# Mutations in a nanobody against the flagellar export chaperone FliS

How does a nanobody hold on to a helical surface where many side chains are very small? This site on FliS, a bacterial flagellar export chaperone, posed that problem. It mixed alanine, glycine and proline with larger hydrophobic residues and several carboxylates, so a binder had to cover nonpolar surface without cutting polar groups off from their hydrogen-bond partners.

The target sequence: MKQPGPQYLKTMVETASPVRNIVALYEKCLLHLTSARKSLAAGEIACKAESLRKAMDILFYLDKALDGAEPEAAQPLHASYQMILAQLSVANSENSPEALGLAEKWLAGLLEAWQGIAPDGKKTGPGGKYP

The starting nanobody: QLQLVESGGGLVQPGGSLRLSCEASGFTVSRFIMGWYRQAPGKQRELVAFIFGGGITYYADSVKGRFTISRDNAKNTVYLQMNSLRPEDTAIYYCAATGVRLGILSAYWGKGTPVTVSS

Co-folded model of the target and the binder:
Amino acid sequence: MKQPGPQYLKTMVETASPVRNIVALYEKCLLHLTSARKSLAAGEIACKAESLRKAMDILFYLDKALDGAEPEAAQPLHASYQMILAQLSVANSENSPEALGLAEKWLAGLLEAWQGIAPDGKKTGPGGKYP
Amino acid sequence: QLQLVESGGGLVQPGGSLRLSCEASGFTVSRFIMGWYRQAPGKQRELVAFIFGGGITYYADSVKGRFTISRDNAKNTVYLQMNSLRPEDTAIYYCAATGVRLGILSAYWGKGTPVTVSS
């Protein structure tokens, strides 16, 4: 059966501010990567794969959501998500802690960028004050 | 208010170098995905390079190994070092800050700085 991934992500997005929704998705994705890292270290390959699948589902959703963004603004994020997905694919197929760590570093870097705009969902001005 | 001001463009011979600067005001460059785009005459604007987070970078294939993006947080400035320039690098170069505005991902653009590579 196809995973229900888009449904739970849609519910999460609809119940919080736009910026906080994105931050929450990134944080959830990082939690799945942490779980994958622990499972990999414990030799629990099936659990590792499940955790990575959940992380990748979030990234696929985030990448698809870029269809609604200004096309040129989406380019850096699309490229970033594809870089992370490629590393997670390597981490999964090769059981590579190095590939997993690189994906974690890149995703954490993106999270910092989002949190700089409106930490905790607060707006710092009227809706057009910042890009 | 929010401003991005590019500088450093000009005329240069093939094989030469230029360093573009993008000074930001009204926001902090380290908290945005900062990018350089270029638009050659008659073509669509294309992504050249970007930098975000703790210094993670990306380069278009056409510029890898020749261009370097960097960021100076103290000066709130992003740079594009362009080496081994070729005539096909001729374009107007734009700095952009990518973030969320009104719940939508969008970019805030500078006015551009022209670069001409010609003998």
């Amino acid at each position: 059966m196809k995973q229900p991934g888009p449904q739970y992500l849609k519910t999460m997005v609809e119940t919080a501010s736009p910026v906080r929704n994105i931050v929450a998705l990134y944080e959830k994705c990082l939690l799945h990567l942490t779980s994958a890292r622990k499972s990999l270290a414990a030799g629990e390959i099936a659990c590792k794969a499940e955790s990575l699948r959940k992380a990748m589902d979030i990234l696929f959703y985030l990448d698809k959501a870029l269809d609604g963004a200004e096309p040129e603004a989406a380019q850096p994020l699309h490229a970033s998500y594809q870089m992370i997905l490629a590393q997670l694919s390597v981490a999964n197929s090769e059981n590579s802690p190095e590939a997993l760590g690189l994906a974690e570093k890149w995703l954490a870097g993106l999270l910092e960028a989002w949190q700089g705009i409106a930490p905790d969902g607060k707006k710092t001005g009227p809706g057009g004050k910042y890009p | 208010q929010l401003q991005l001001v590019e500088s450093g463009g000009g005329l240069v011979q093939p094989g030469g170098s230029l360093r573009l600067s993008c000074e930001a005001s009204g926001f902090t460059v380290s908290r945005f995905i900062m990018g350089w785009y270029r638009q050659a005459p008659g073509k669509q604007r294309e992504l050249v390079a970007f930098i975000f987070g703790g210094g993670i970078t990306y380069y278009a294939d056409s510029v890898k190994g020749r261009f370097t993006i960097s960021r100076d947080n103290a000066k709130n400035t992003v740079y594009l070092q362009m080496n081994s320039l070729r005539p096909e690098d001729t374009a107007i170069y734009y700095c952009a800050a990518t973030g969320v505005r009104l719940g939508i991902l969008s970019a805030y653009w500078g006015k551009g700085t022209p670069v001409t590579v010609s003998s």

Every structure and effect described here came from a structure prediction model, and no binding was measured. Residues are numbered sequentially along each chain, rather than by an antibody scheme. Each mutant was compared with its parent, the best design up to that point, and every mutation was in the nanobody, either in its framework or in the binding loops CDR1, CDR2 and CDR3.

1. The series began with I33E in CDR1, and predicted affinity fell steeply. In the parent, the isoleucine rested against P76 and L77 of FliS. The mutant could not be placed on the target reliably, so its contacts were unknown. A likely reason was that glutamate brought a charge to a nonpolar patch, which offered nothing to replace the water around a carboxylate.

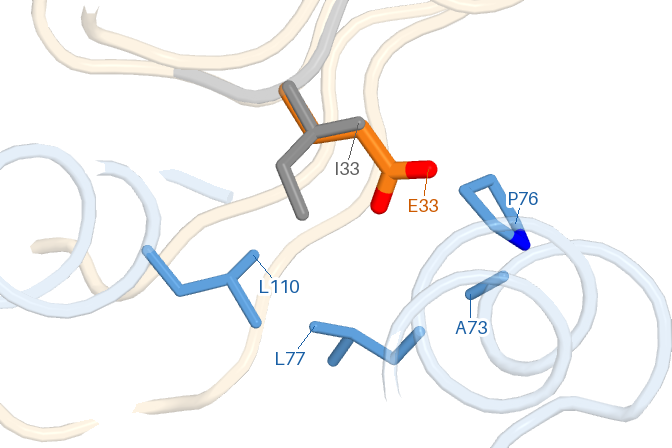
I33E laid onto the parent's pose, with the old side chain in gray, the new one in orange, and target residues A73, P76, L77 and L110 in blue. Each close-up shows one of several predicted models, with close polar atoms joined by dashes; the text follows the consensus of the predictions, so the two can differ.

2. F52P, in CDR2, left predicted affinity essentially unchanged. The phenylalanine had covered target G109 and L110, whereas the proline met W106 and L110. The nanobody also moved, bringing its framework Y37 against target P76. That rearrangement may have made up for the missing aromatic ring, but the mutation was not carried forward.

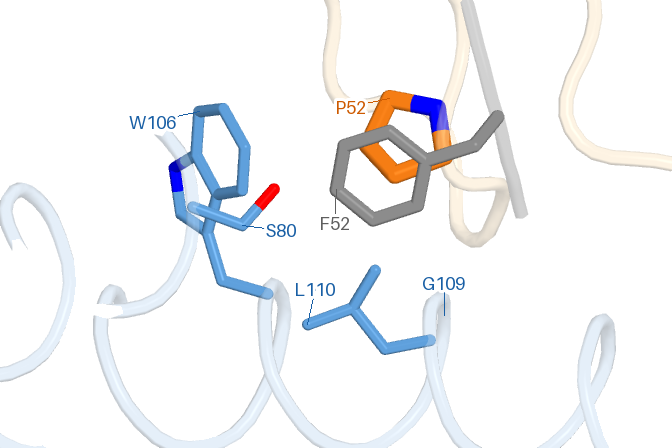
F52P beside target residues S80, W106, G109 and L110.

3. F50M, also in CDR2, was level with the parent by the score. The ring had touched target P76 and A79, and the methionine reached M83 instead. As the pose adjusted, nanobody I33 traded target L77 for L110, and nanobody Y37 met target P76 but lost its hydrogen bond to the E72 backbone. Nanobody R45 stopped packing against target E72 and gained a backbone hydrogen bond to Q75. These gains and losses apparently cancelled.

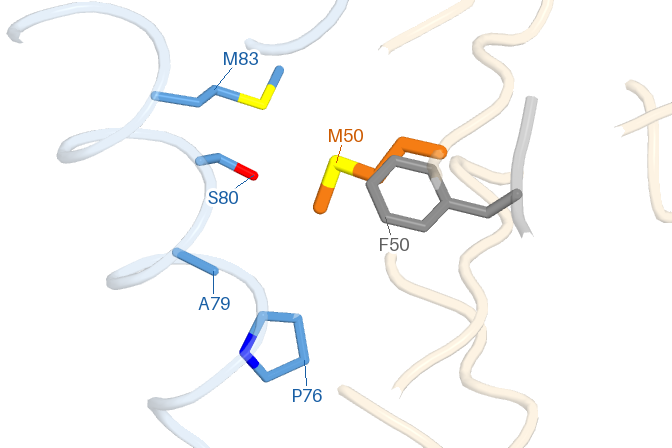
F50M with target residues P76, A79, S80 and M83.

4. In CDR1, R31A was predicted neither to strengthen nor to weaken binding. Arginine had lain against target G116, and alanine did the same. Since a methyl group was enough to keep that contact, the long chain and its positive charge probably contributed little in this parent.

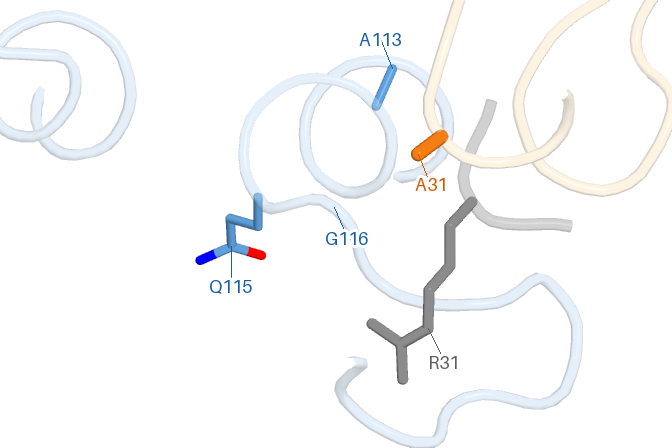
R31A near target residues A113, Q115 and G116.

5. With I33S, predicted affinity held steady. Serine kept the isoleucine's contact with target P76 but not with L77. In an altered pose, nanobody F52 took over target L77 and nanobody I56 reached target S80 and M83, while nanobody R45 lost its packing against target E72. Set beside I33E, this suggested that the position could accept a small, neutral polar group, and that glutamate's charge or length had been the difficulty.

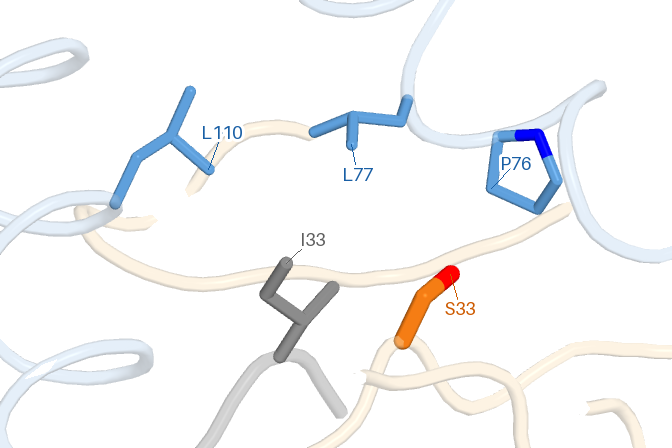
I33S facing target residues P76, L77 and L110.

6. R31V made no appreciable difference by the score. The nanobody settled differently, with the valine against target I117 where the arginine had touched G116. Arginine, alanine and valine differ widely in size and chemistry, so their similar results pointed to a permissive position, at least in the starting design.

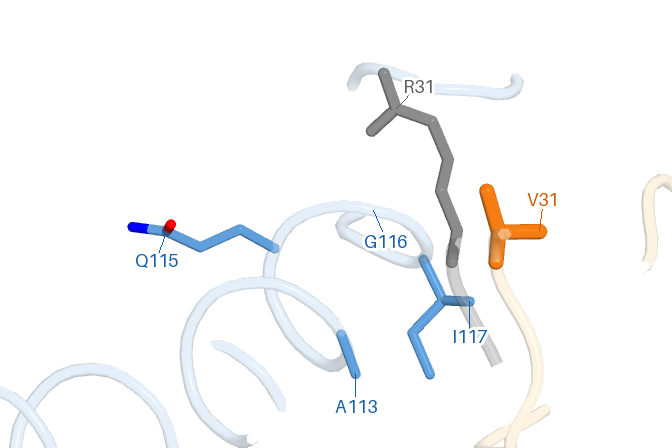
R31V alongside target residues A113, Q115, G116 and I117.

7. T98R, in CDR3, was predicted to destabilize the complex severely. The threonine had sat against target A73, and with arginine no trustworthy arrangement of the two proteins emerged. An alanine lets a partner approach a helix closely, and there was plausibly too little room there for a long, charged side chain, even with the acidic target residue E72 next door.

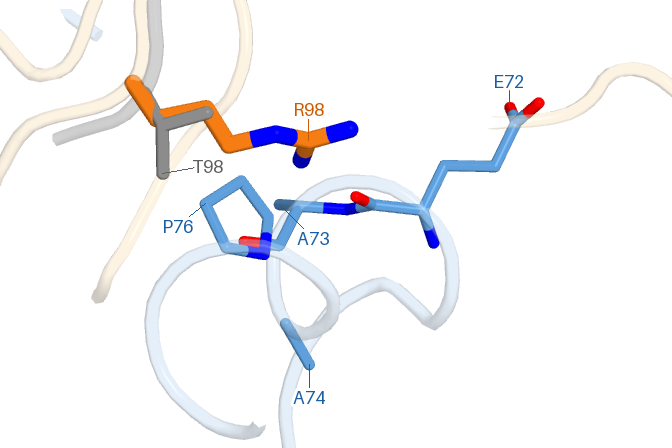
T98R superimposed on the parent's pose, with target residues E72, A73, A74 and P76.

8. Predicted affinity hardly moved with Y58S in CDR2. The tyrosine had leaned on target A79, whereas the serine only grazed M83 after the nanobody repositioned. Removing a whole ring at so little cost implied that this contact was not a major support of the starting interface.

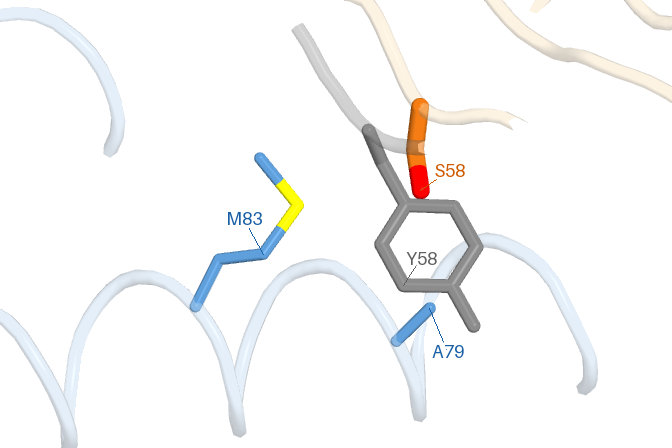
Y58S next to target residues A79 and M83.

9. G53F, in the same loop, was predicted to weaken binding. The glycine had made only glancing contact with target G109 and E112. The phenylalanine found a hydrophobic partner in target I117, but the pose changed as well. The added bulk may have displaced the loop, or the loop may have needed glycine's backbone freedom. The starting design remained the parent.

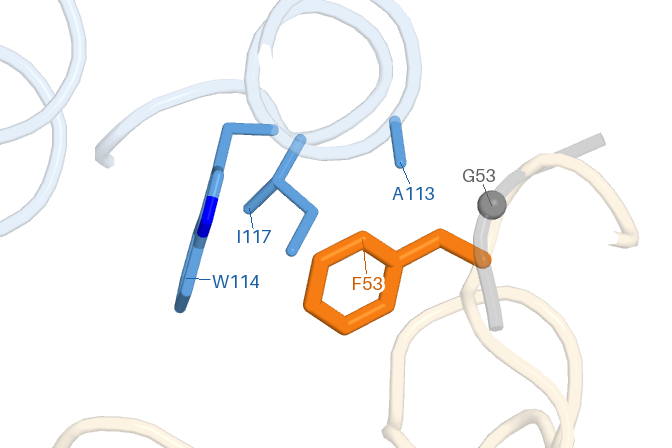
G53F with the parent laid onto the mutant's pose, showing target residues A113, W114 and I117.

10. The CDR3 mutant G99R was comparable to the parent by the score. Glycine had no consistent partner on FliS, while arginine, in a shifted pose, lay against Y130 near the target's C terminus. Chain ends are often mobile, which might explain why the extra contact brought no clear benefit.

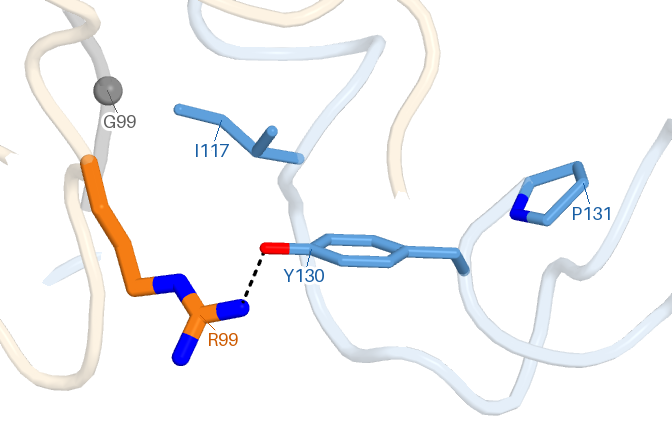
G99R with target residues I117, Y130 and P131.

11. G26V, in CDR1, left the predicted stability of the complex about where it was. Although the nanobody moved, valine merely brushed target Y130, just as glycine had. The added hydrophobic group seemed to find almost nothing to bury itself against.

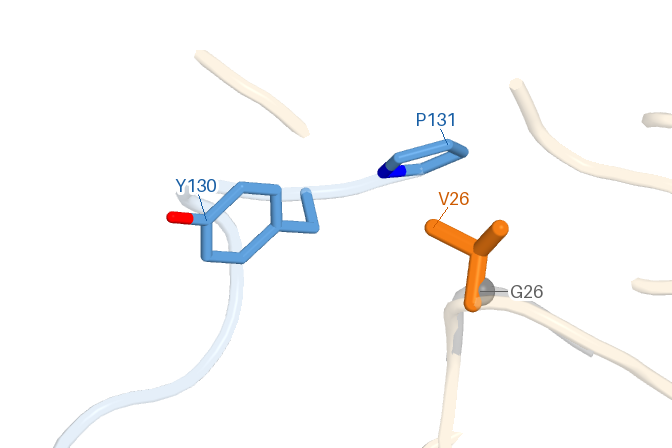
G26V with the parent superimposed on the mutant's pose, near target residues Y130 and P131.

12. With G54S in CDR2, predicted affinity rose. The glycine had scarcely reached target E112. In an adjusted pose, serine fitted against both G109 and E112 and formed a hydrogen bond to the backbone of G109. A glycine in a helix leaves the backbone unusually accessible, and a short hydroxyl-bearing side chain was probably well suited to that opening. This mutant became the parent.

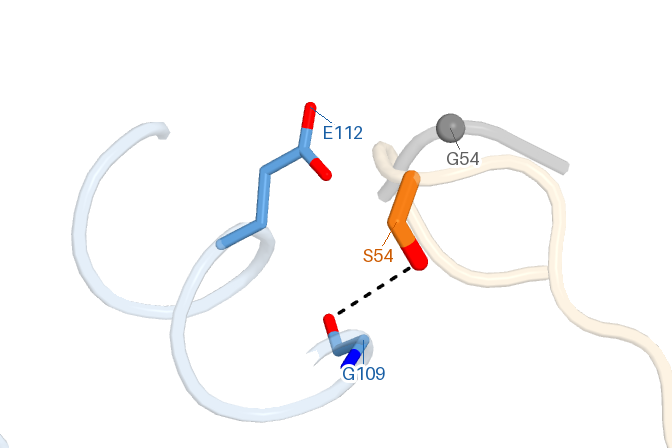
G54S with the parent laid onto the mutant's pose, beside target residues G109 and E112.

13. On that background, V100Y in CDR3 produced no real change in predicted affinity. Valine had contacted target V19 and W114, and tyrosine kept both while adding P18 and I22. The wider contact gave no advantage, perhaps because accommodating a large ring and its hydroxyl offset the extra packing. The valine stayed.

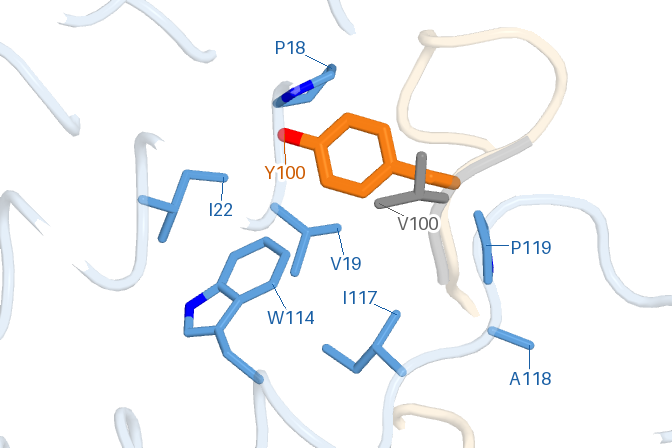
V100Y among target residues including P18, V19, I22 and W114.

14. T98I was predicted to strengthen binding. Isoleucine preserved the threonine's contact with target A73 and extended to P76. Further along CDR3, V100 came against target D120 and the backbone of nanobody G103 formed a hydrogen bond to it, while nanobody L105 left target L77. Isoleucine is branched like threonine but has an ethyl group in place of the hydroxyl. It likely matched this nonpolar spot in a way that arginine could not, and it joined G54S in the parent.

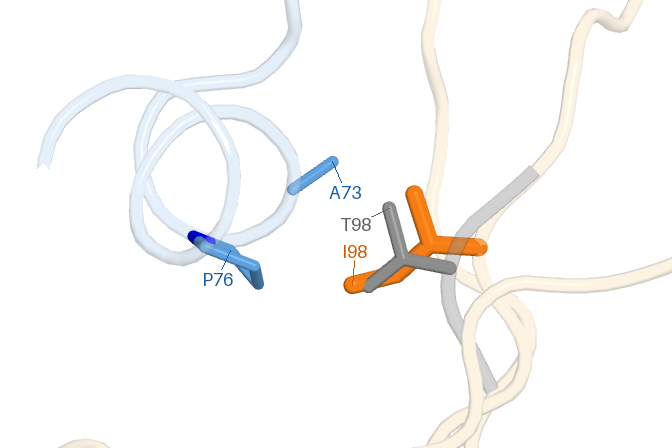
T98I opposite target residues A73 and P76.

15. F50M was then tried in the G54S+T98I parent, and it was far inferior by the score. Both side chains touched target P76, so the differences lay elsewhere. Nanobody R31 and F32 lost their packing against target A118, and the backbone-to-backbone hydrogen bond between R31 and A118 disappeared. Nanobody V100 and L105 gained target I117 and W114, respectively, evidently without compensating. The rigid ring may have helped maintain a CDR1 grip that the starting design lacked, which would explain why the same mutation had been neutral there. The phenylalanine was retained.

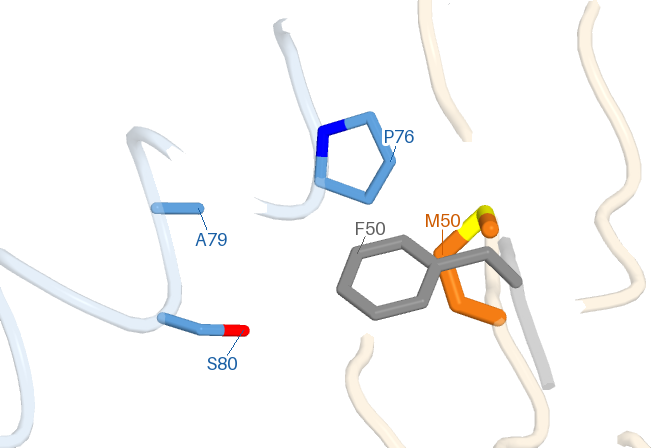
F50M near target residues P76, A79 and S80.

16. L102G, in CDR3, was superior to the parent by the score. Leucine and glycine both formed a backbone hydrogen bond to target D120, so the contacts did not explain the gain. Glycine might have eased the turn of the loop or removed an exposed hydrophobic group, though both ideas were conjecture. The mutation was carried forward.

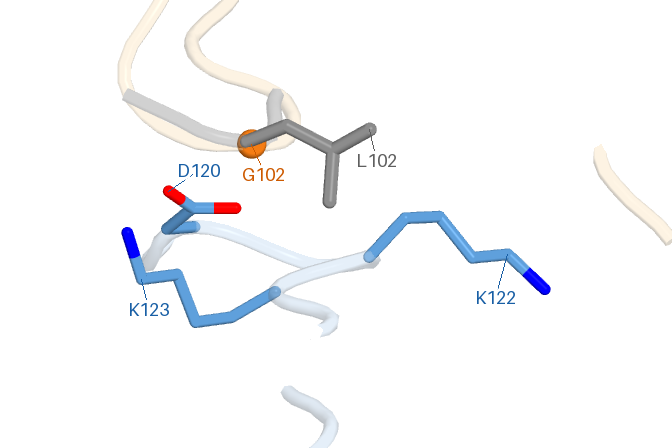
L102G with target residues D120, K122 and K123.

17. S106F, also in CDR3, was predicted to weaken binding greatly. The serine had nestled against target E70 and formed a hydrogen bond with it, whereas phenylalanine only skimmed E70 and A73. Nanobody V100 moved from target D120 to I117, nanobody G103 lost its hydrogen bond to D120, and nanobody F32 parted from target A118. Replacing a carboxylate's small polar partner with a bulky ring appeared to unsettle much of the interface, and the mutation was discarded.

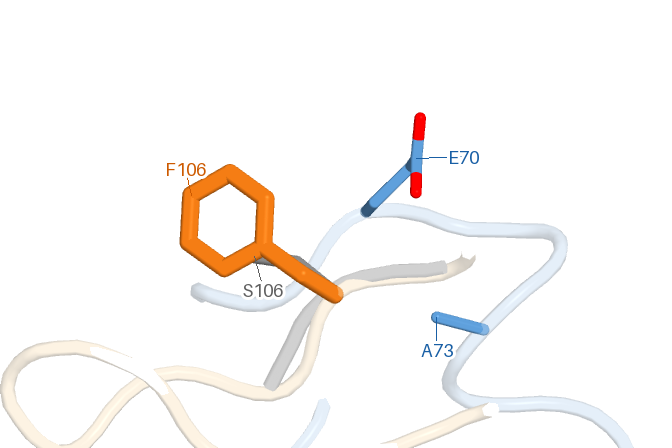
S106F beside target residues E70 and A73.

The best design overall was G54S+T98I+L102G. It was far superior to the starting nanobody by the score, and its interface was predicted with confidence.

Its sequence: QLQLVESGGGLVQPGGSLRLSCEASGFTVSRFIMGWYRQAPGKQRELVAFIFGSGITYYADSVKGRFTISRDNAKNTVYLQMNSLRPEDTAIYYCAAIGVRGGILSAYWGKGTPVTVSS

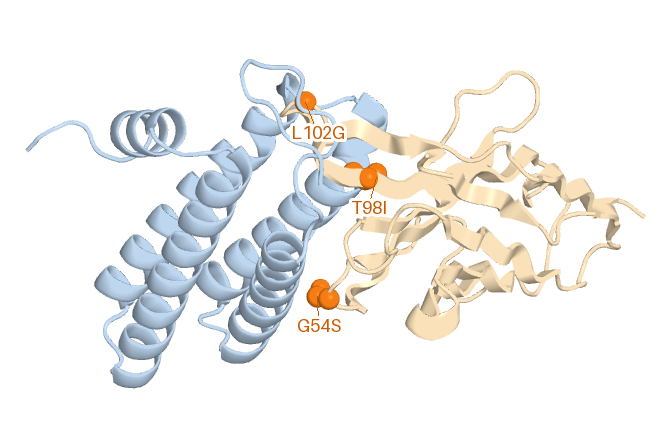
The whole final complex, with FliS in pale blue, the nanobody in pale orange and the G54S+T98I+L102G mutations as orange spheres.

So what did FliS want from a binder? At the nonpolar patch around target A73 and P76, the predictions favored close hydrophobic packing, supplied by nanobody I98 together with I33, L47 and F50. Serine at 33 and methionine at 50 were tolerated in the starting design, but phenylalanine at 50 was strongly preferred once G54S+T98I was present. On the helix bearing target G109, they favored a small hydrogen-bonding side chain at nanobody position 54, flanked by the packing of F52 and I56.

The target's acidic residues were met by polar partners. In the modelled complex, target E70 bonded to nanobody S106 and the neighboring backbone, and target D120 to the backbone of nanobody G102 and G103, with glycine preferred over leucine at 102. Target E72 formed a salt bridge with framework R45 and, through its backbone, a hydrogen bond with Y37, although neither nanobody position was mutated.

The predictions argued against glutamate at nanobody position 33, arginine at 98, and a bulky ring at 53 or 106. Larger side chains at 26, 99 and 100 brought no clear gain. Overall, they favored modest changes that matched the local chemistry: a branched hydrocarbon against alanine and proline, a small hydroxyl beside accessible backbone or a carboxylate, and glycine in the loop facing target D120.